Minibinder variants against a DUF2508 domain-containing protein from Bacillota

Target sequence: MKSIWLNTIGSRVQDHTQAEKETLSILEQLDSARQEWINAQNYYDNVLDKDLIDHAAYLLKAAERKYIYLLKVAKEKGIRQHPF

Starting binder sequence: SRGLEIMMEVADIAHDDQAFRAEMLARRLRRRERAGAISPADARRASGLLDELRRISRRYRRARRRGDREALEEAFDLIEDMFDVLREVERLL

All structures here are computed, so every effect on binding is a prediction rather than a measurement.

1. Problem: What is the predicted verdict on L4F/D17K, with the starting binder as the reference? Solution: Strongly detrimental. The variant cannot be placed reliably on the target. In the reference, binder Leu4 only grazes target His82, but Asp17, also on the first helix, forms a salt bridge with target Arg34 and rests against Trp37. Lysine would turn that attraction into repulsion, the likelier cause, although the replacements are not tested separately.

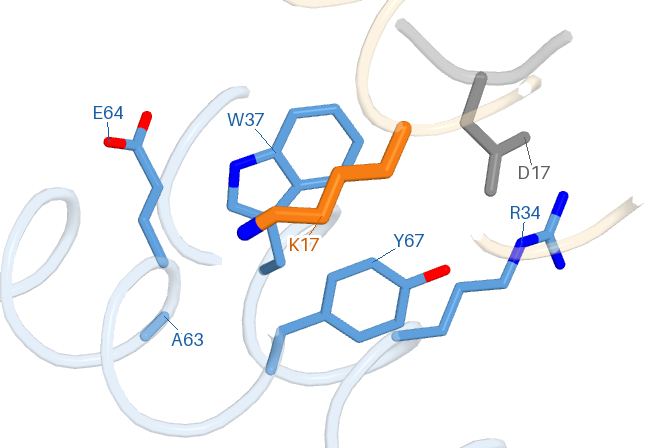
D17K near target Arg34, Trp37 and Tyr67, with the old side chain gray, the new one orange and target residues blue. The close-ups each come from a single predicted structure, whose polar contacts are dashed; the discussion ignores those that don't recur across predictions.

2. Problem: Is D17S/F76R predicted to be better, worse or a tie? Solution: Far worse, with no dependable pose. Serine lacks the charge to pair with target Arg34. On the binder's third helix, Phe76 lies against target Leu71 and Lys75, where arginine would bring positive charge to a leucine and a lysine. Either change could be responsible.

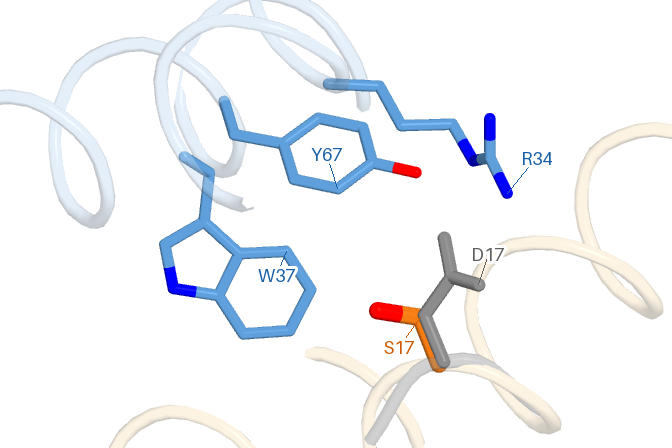
D17S laid onto the reference pose, beside target Arg34, Trp37 and Tyr67.

3. Problem: A quick check on D17S/R69Q: predicted gain, loss or wash? Solution: A large loss, again without a trustworthy complex. Binder Arg69 hardly reaches target Ile79, so glutamine seems to give up little. That points to the missing salt bridge between binder Asp17 and target Arg34.

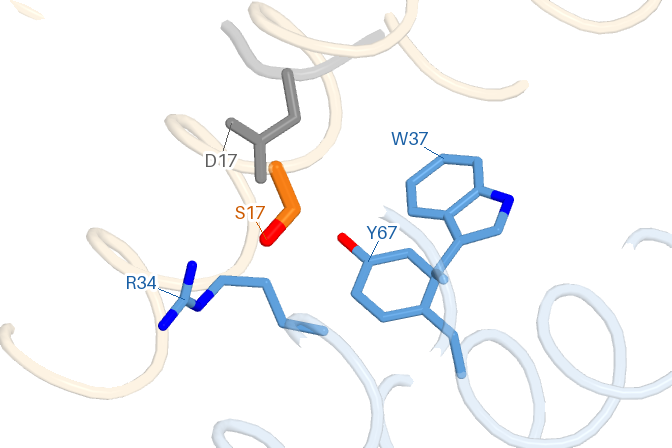
D17S with target Arg34, Trp37 and Tyr67.

4. Problem: What is the computed verdict on V10Y/F83Y? Solution: Strongly detrimental. Binder position 10 leaves target Trp5 for Leu27 and Leu30. Binder Phe83 sits among target Trp37, Tyr67, Ile68 and Leu71, whereas Tyr83 keeps only Ile68 and meets Glu64 and Arg65. Binder Ile13 also loses target Ile4 and Trp5, and Ala14 trades Leu71 for Tyr67. The extra bulk and hydroxyl groups appear to shift the binder out of its hydrophobic seat.

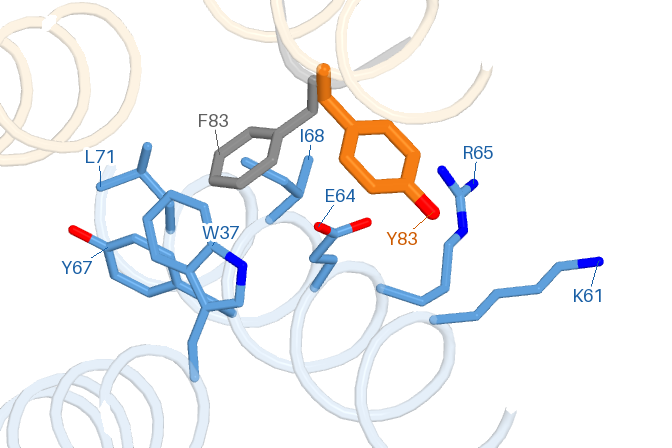
F83Y among target Trp37, Glu64, Arg65, Tyr67, Ile68 and Leu71.

5. Problem: Which tag does the prediction give G3H/A14E: better, worse or tie? Solution: Much worse. No convincing pose emerges. Binder Gly3 merely brushes target His82 and Phe84, while Ala14 sits against Leu71. Pressing a larger, charged glutamate against that leucine is probably costly, though the histidine may contribute too.

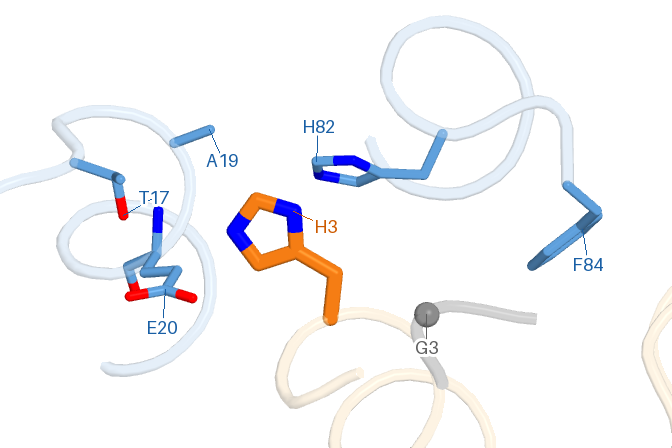
G3H near target Glu20, His82 and Phe84.

6. Problem: Is Q18N/L86Y an expected gain, loss or wash? Solution: A loss. Binder Asn18 skims target Trp37 just as Gln18 does. Binder Leu86 nestles against that tryptophan, but Tyr86 finds no lasting partner. Losing this hydrophobic contact plausibly outweighs a new salt bridge between binder Arg28 and target Asp45.

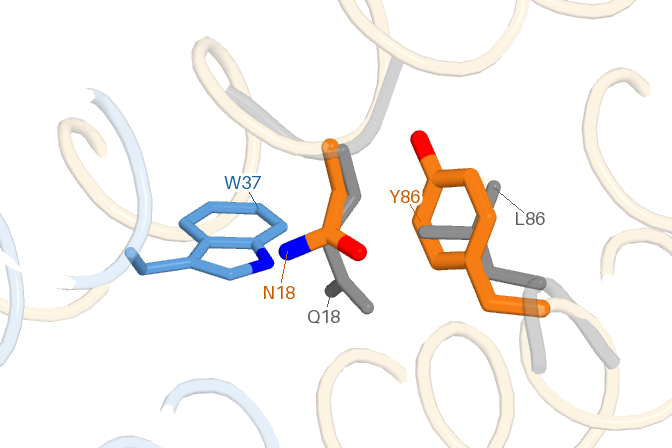
L86Y and Q18N beside target Trp37.

7. Problem: What verdict is predicted for V10E/R21N? Solution: Strongly detrimental, and the binding mode becomes uncertain. Glutamate puts a charge where binder Val10 meets the ring of target Trp5. Asparagine, short and neutral, gives up the salt bridge from binder Arg21 to target Asp45 and may not reach Gln41. Their separate effects are unknown.

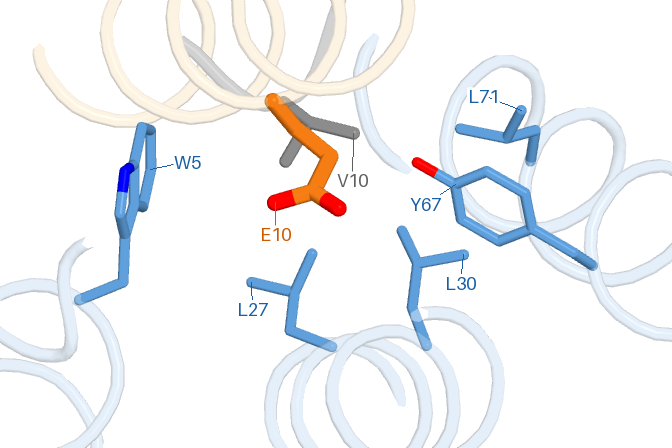
V10E near target Trp5, Leu27, Leu30, Tyr67 and Leu71.

8. Problem: Does D17L/L93V model as better, worse or a tie? Solution: Far worse, with no credible placement. Leu93, at the binder's tail, has only a glancing contact with target Tyr44. Leucine at binder position 17 could suit target Trp37 but cannot pair with Arg34, suggesting that a hydrophobic side chain is no substitute for the carboxylate.

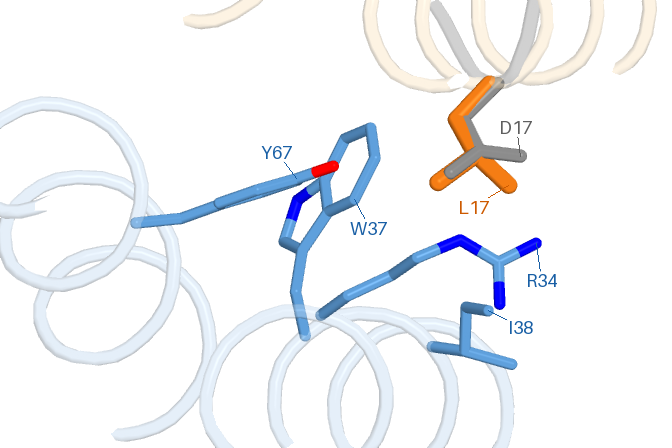
D17L laid onto the reference pose, near target Arg34, Trp37, Ile38 and Tyr67.

9. Problem: A quick check on Q18L/R21Y: computed gain, loss or wash? Solution: A gain, and this variant becomes the reference. Binder Leu18 settles against target Trp37, which glutamine only skims. Binder Tyr21 gives up the salt bridge to target Asp45, keeps Gln41, adds Trp37 and Leu60, and hydrogen-bonds to Glu64. Binder Met24 and Arg31 now engage target Asp45. The pair probably helps by covering more hydrophobic surface while giving the tyrosine hydroxyl a partner.

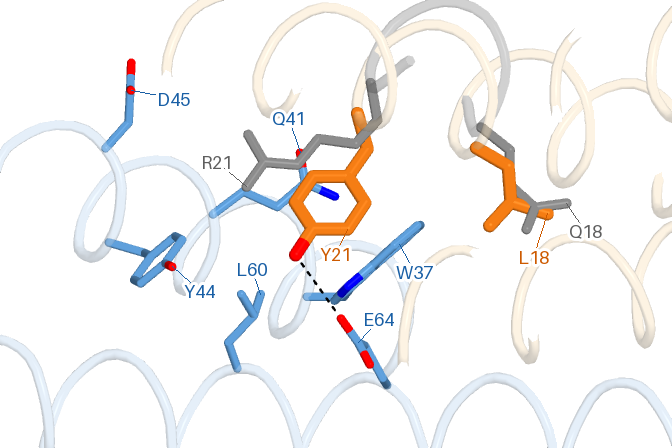
R21Y and Q18L with target Trp37, Gln41, Asp45, Leu60 and Glu64.

10. Problem: What is the expected verdict on I6L/L93I? Solution: Neutral, so the reference stays. Binder Ile6 scarcely meets target Leu27, whereas Leu6 lies against Thr8, Ile9 and Leu27. Binder position 93 remains at the fringe of target Tyr44. The contacts do not explain why the closer fit brings no benefit.

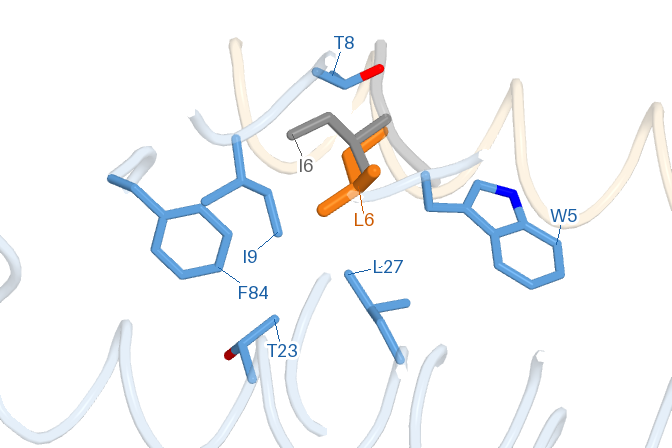
I6L near target Thr8, Ile9 and Leu27.

11. Problem: How does the prediction tag F76Y/D77K: better, worse or tie? Solution: A tie, and neither replacement is kept. Binder Tyr76 meets target Leu71 and Lys75 just as phenylalanine does, so the ring seems to be what matters. Neither the reference's Asp77 nor the variant's Lys77 holds a stable target contact, which may be why the charge reversal is tolerated.

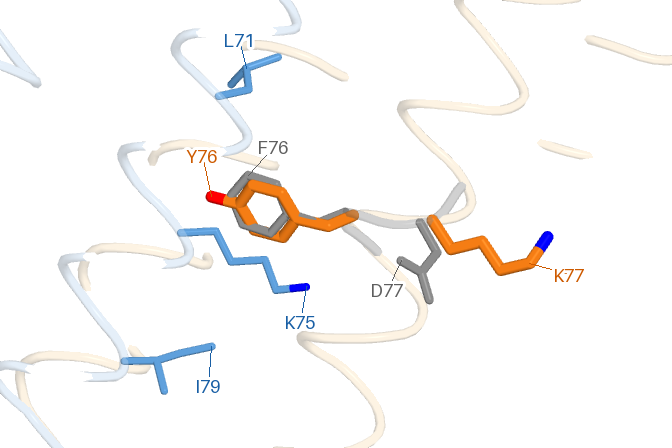
F76Y and D77K near target Leu71, Lys75 and Ile79.

12. Problem: Is D17G/R87Q a predicted gain, loss or wash? Solution: A large loss, leaving no reliable pose. Binder Asp17 now lies against target Arg34 and Trp37, forms its salt bridge with Arg34 and hydrogen-bonds to Tyr67. Glycine removes that side chain and tends to weaken helices. Replacing binder Arg87 should ease repulsion from target Arg65, so position 17 is the likelier cause.

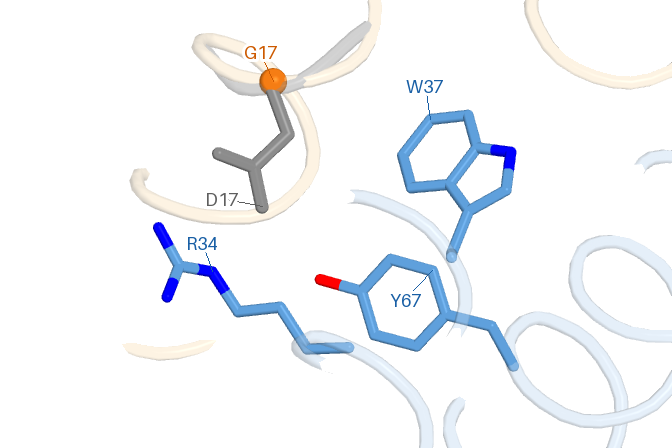
D17G laid onto the reference pose, beside target Arg34, Trp37 and Tyr67.

13. Problem: What is the modelled verdict on A14Y/M24Y? Solution: Strongly detrimental. The complex has no well-defined arrangement. Binder Ala14 touches target Leu71, and binder Met24 touches Asp45. Both tyrosine and glutamate at position 14 occur in variants that lose the pose, hinting at room for only a small side chain, but Tyr24 may share the blame.

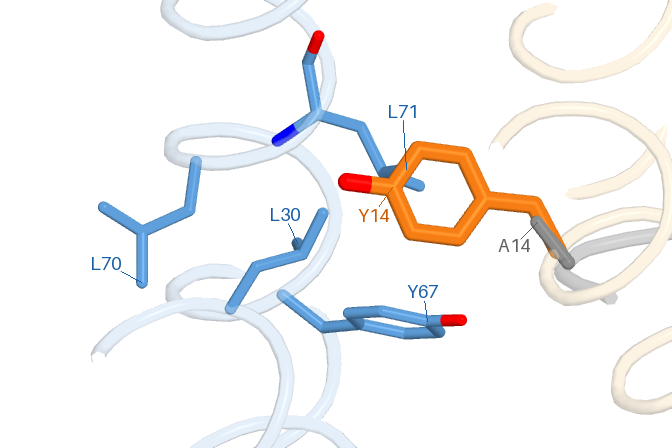
A14Y laid onto the reference pose, among target Leu30, Tyr67, Leu70 and Leu71.

14. Problem: Is R69M/E80I expected to be better, worse or a tie? Solution: A tie, leaving the reference unchanged. Binder Met69 gains real contact with target Ile79 and His82. Binder Ile80 still touches target Lys72 but loses glutamate's salt bridge to it and the contact with Ile68. Binder Leu72 also leaves target Ile79, and Glu73 loses its salt bridge to Lys75. Gains and losses may cancel.

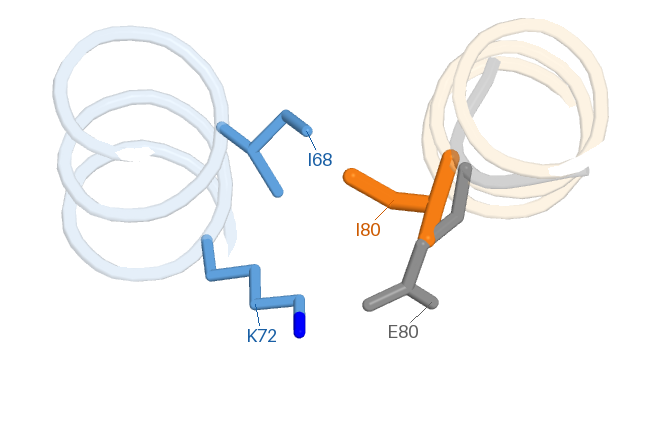
E80I beside target Ile68 and Lys72.

15. Problem: A quick check on R28K/R31E: predicted gain, loss or wash? Solution: A wash, so it is not carried forward. Binder Lys28 stays against target Tyr44 but exchanges arginine's hydrogen bond there for a salt bridge with Asp45. Binder Glu31 abandons that aspartate, while Arg27 takes it up. Neighboring basic residues appear able to stand in for one another.

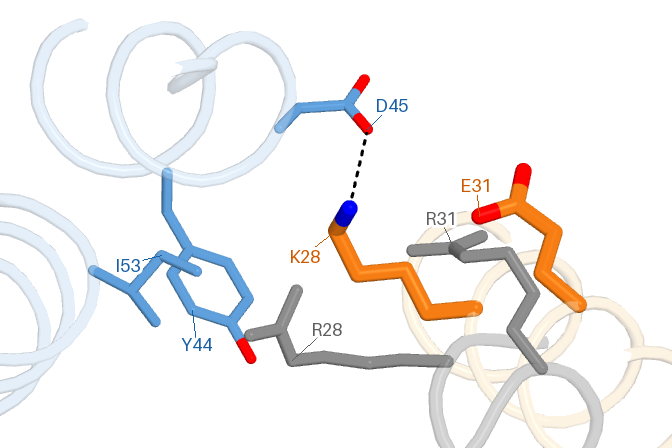
R28K and R31E near target Tyr44, Asp45 and Ile53.

16. Problem: What is the computed verdict on M24F/L72E? Solution: Detrimental. Binder Phe24 spreads beyond target Asp45 to Gln41, Tyr44 and Leu60. However, binder Glu72 loses leucine's hold on target Ile79, and binder Phe83 parts from Trp37 as the salt bridges to Lys75 rearrange. A charge facing isoleucine may unsettle the third helix, though the larger Phe24 could also disturb the fit.

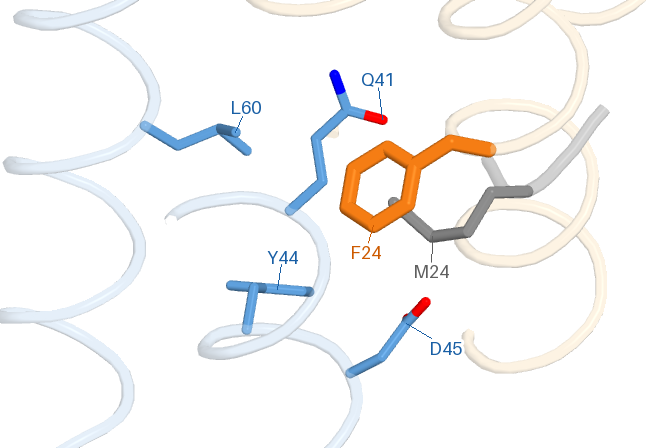
M24F with target Gln41, Tyr44, Asp45 and Leu60.

17. Problem: Which predicted tag fits I6F/M24K: better, worse or tie? Solution: A tie, so the reference stands. Binder Phe6 makes firmer contact with target Leu27. Binder Lys24 leaves target Asp45 to hydrogen-bond with Gln41 and Asn42, while Tyr21 loses Leu60. Both positions seem tolerant, although opposing effects could be hidden.

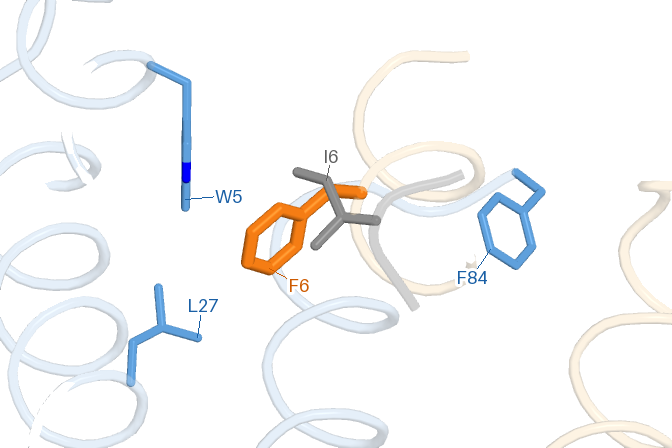
I6F near target Trp5, Leu27 and Phe84.

18. Problem: Is M7F/I13T a modelled gain, loss or wash? Solution: A gain, and both replacements are kept. Binder Phe7 retains methionine's contacts with target Ala74 and Gly78 and adds Thr23, Lys77 and Pro83. Binder Thr13 keeps target Arg34 and picks up Trp5. Binder Ile6 closes on target Leu27 and Arg69 hydrogen-bonds to His82, although Glu73 loses its salt bridge to Lys75. The broad ring plausibly fills its pocket better, but its share of the gain is not isolated.

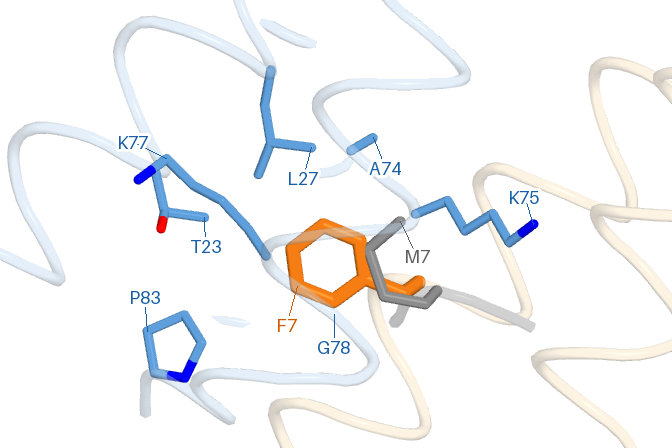
M7F among target Thr23, Ala74, Lys77, Gly78 and Pro83.

The best design overall carries M7F/I13T/Q18L/R21Y. It is predicted to bind better than the starting binder, with a confidently modelled interface.

Final binder sequence: SRGLEIFMEVADTAHDDLAFYAEMLARRLRRRERAGAISPADARRASGLLDELRRISRRYRRARRRGDREALEEAFDLIEDMFDVLREVERLL

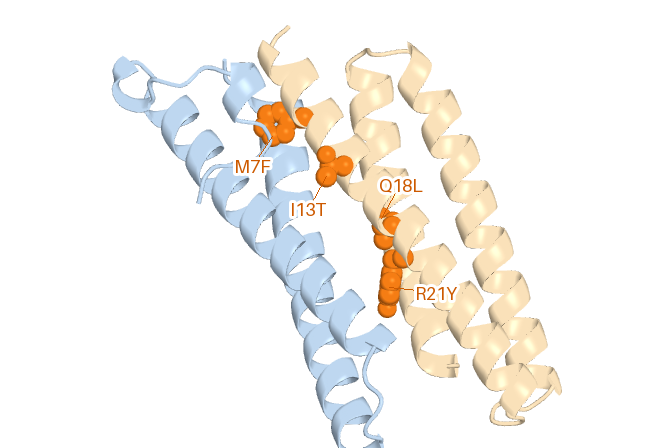
The final complex, with the target pale blue, the binder pale orange and side chains that differ from the start as orange spheres.

What does this target want from a binder? The predictions favor a largely hydrophobic face across the first and third helices, anchored by binder Asp17 pairing with target Arg34 and Tyr67. Every variant replacing that aspartate loses its pose. They also favor keeping binder Val10 against target Trp5, a small Ala14 against Leu71, Phe83 among Trp37, Tyr67, Ile68 and Leu71, an aromatic ring at position 76, and leucines at 72 and 86.

The predicted gains come from binder Leu18 with Tyr21 around target Trp37, and from Phe7, near target Ala74 and Gly78, together with Thr13. Binder positions 6, 28, 31, 77 and 93 look more forgiving. The modelled results argue against charge at binder positions 10, 14, 72 and 76 and against tyrosine at 10, 14, 83 and 86. Because all replacements come in pairs, these assignments to single positions remain inferences.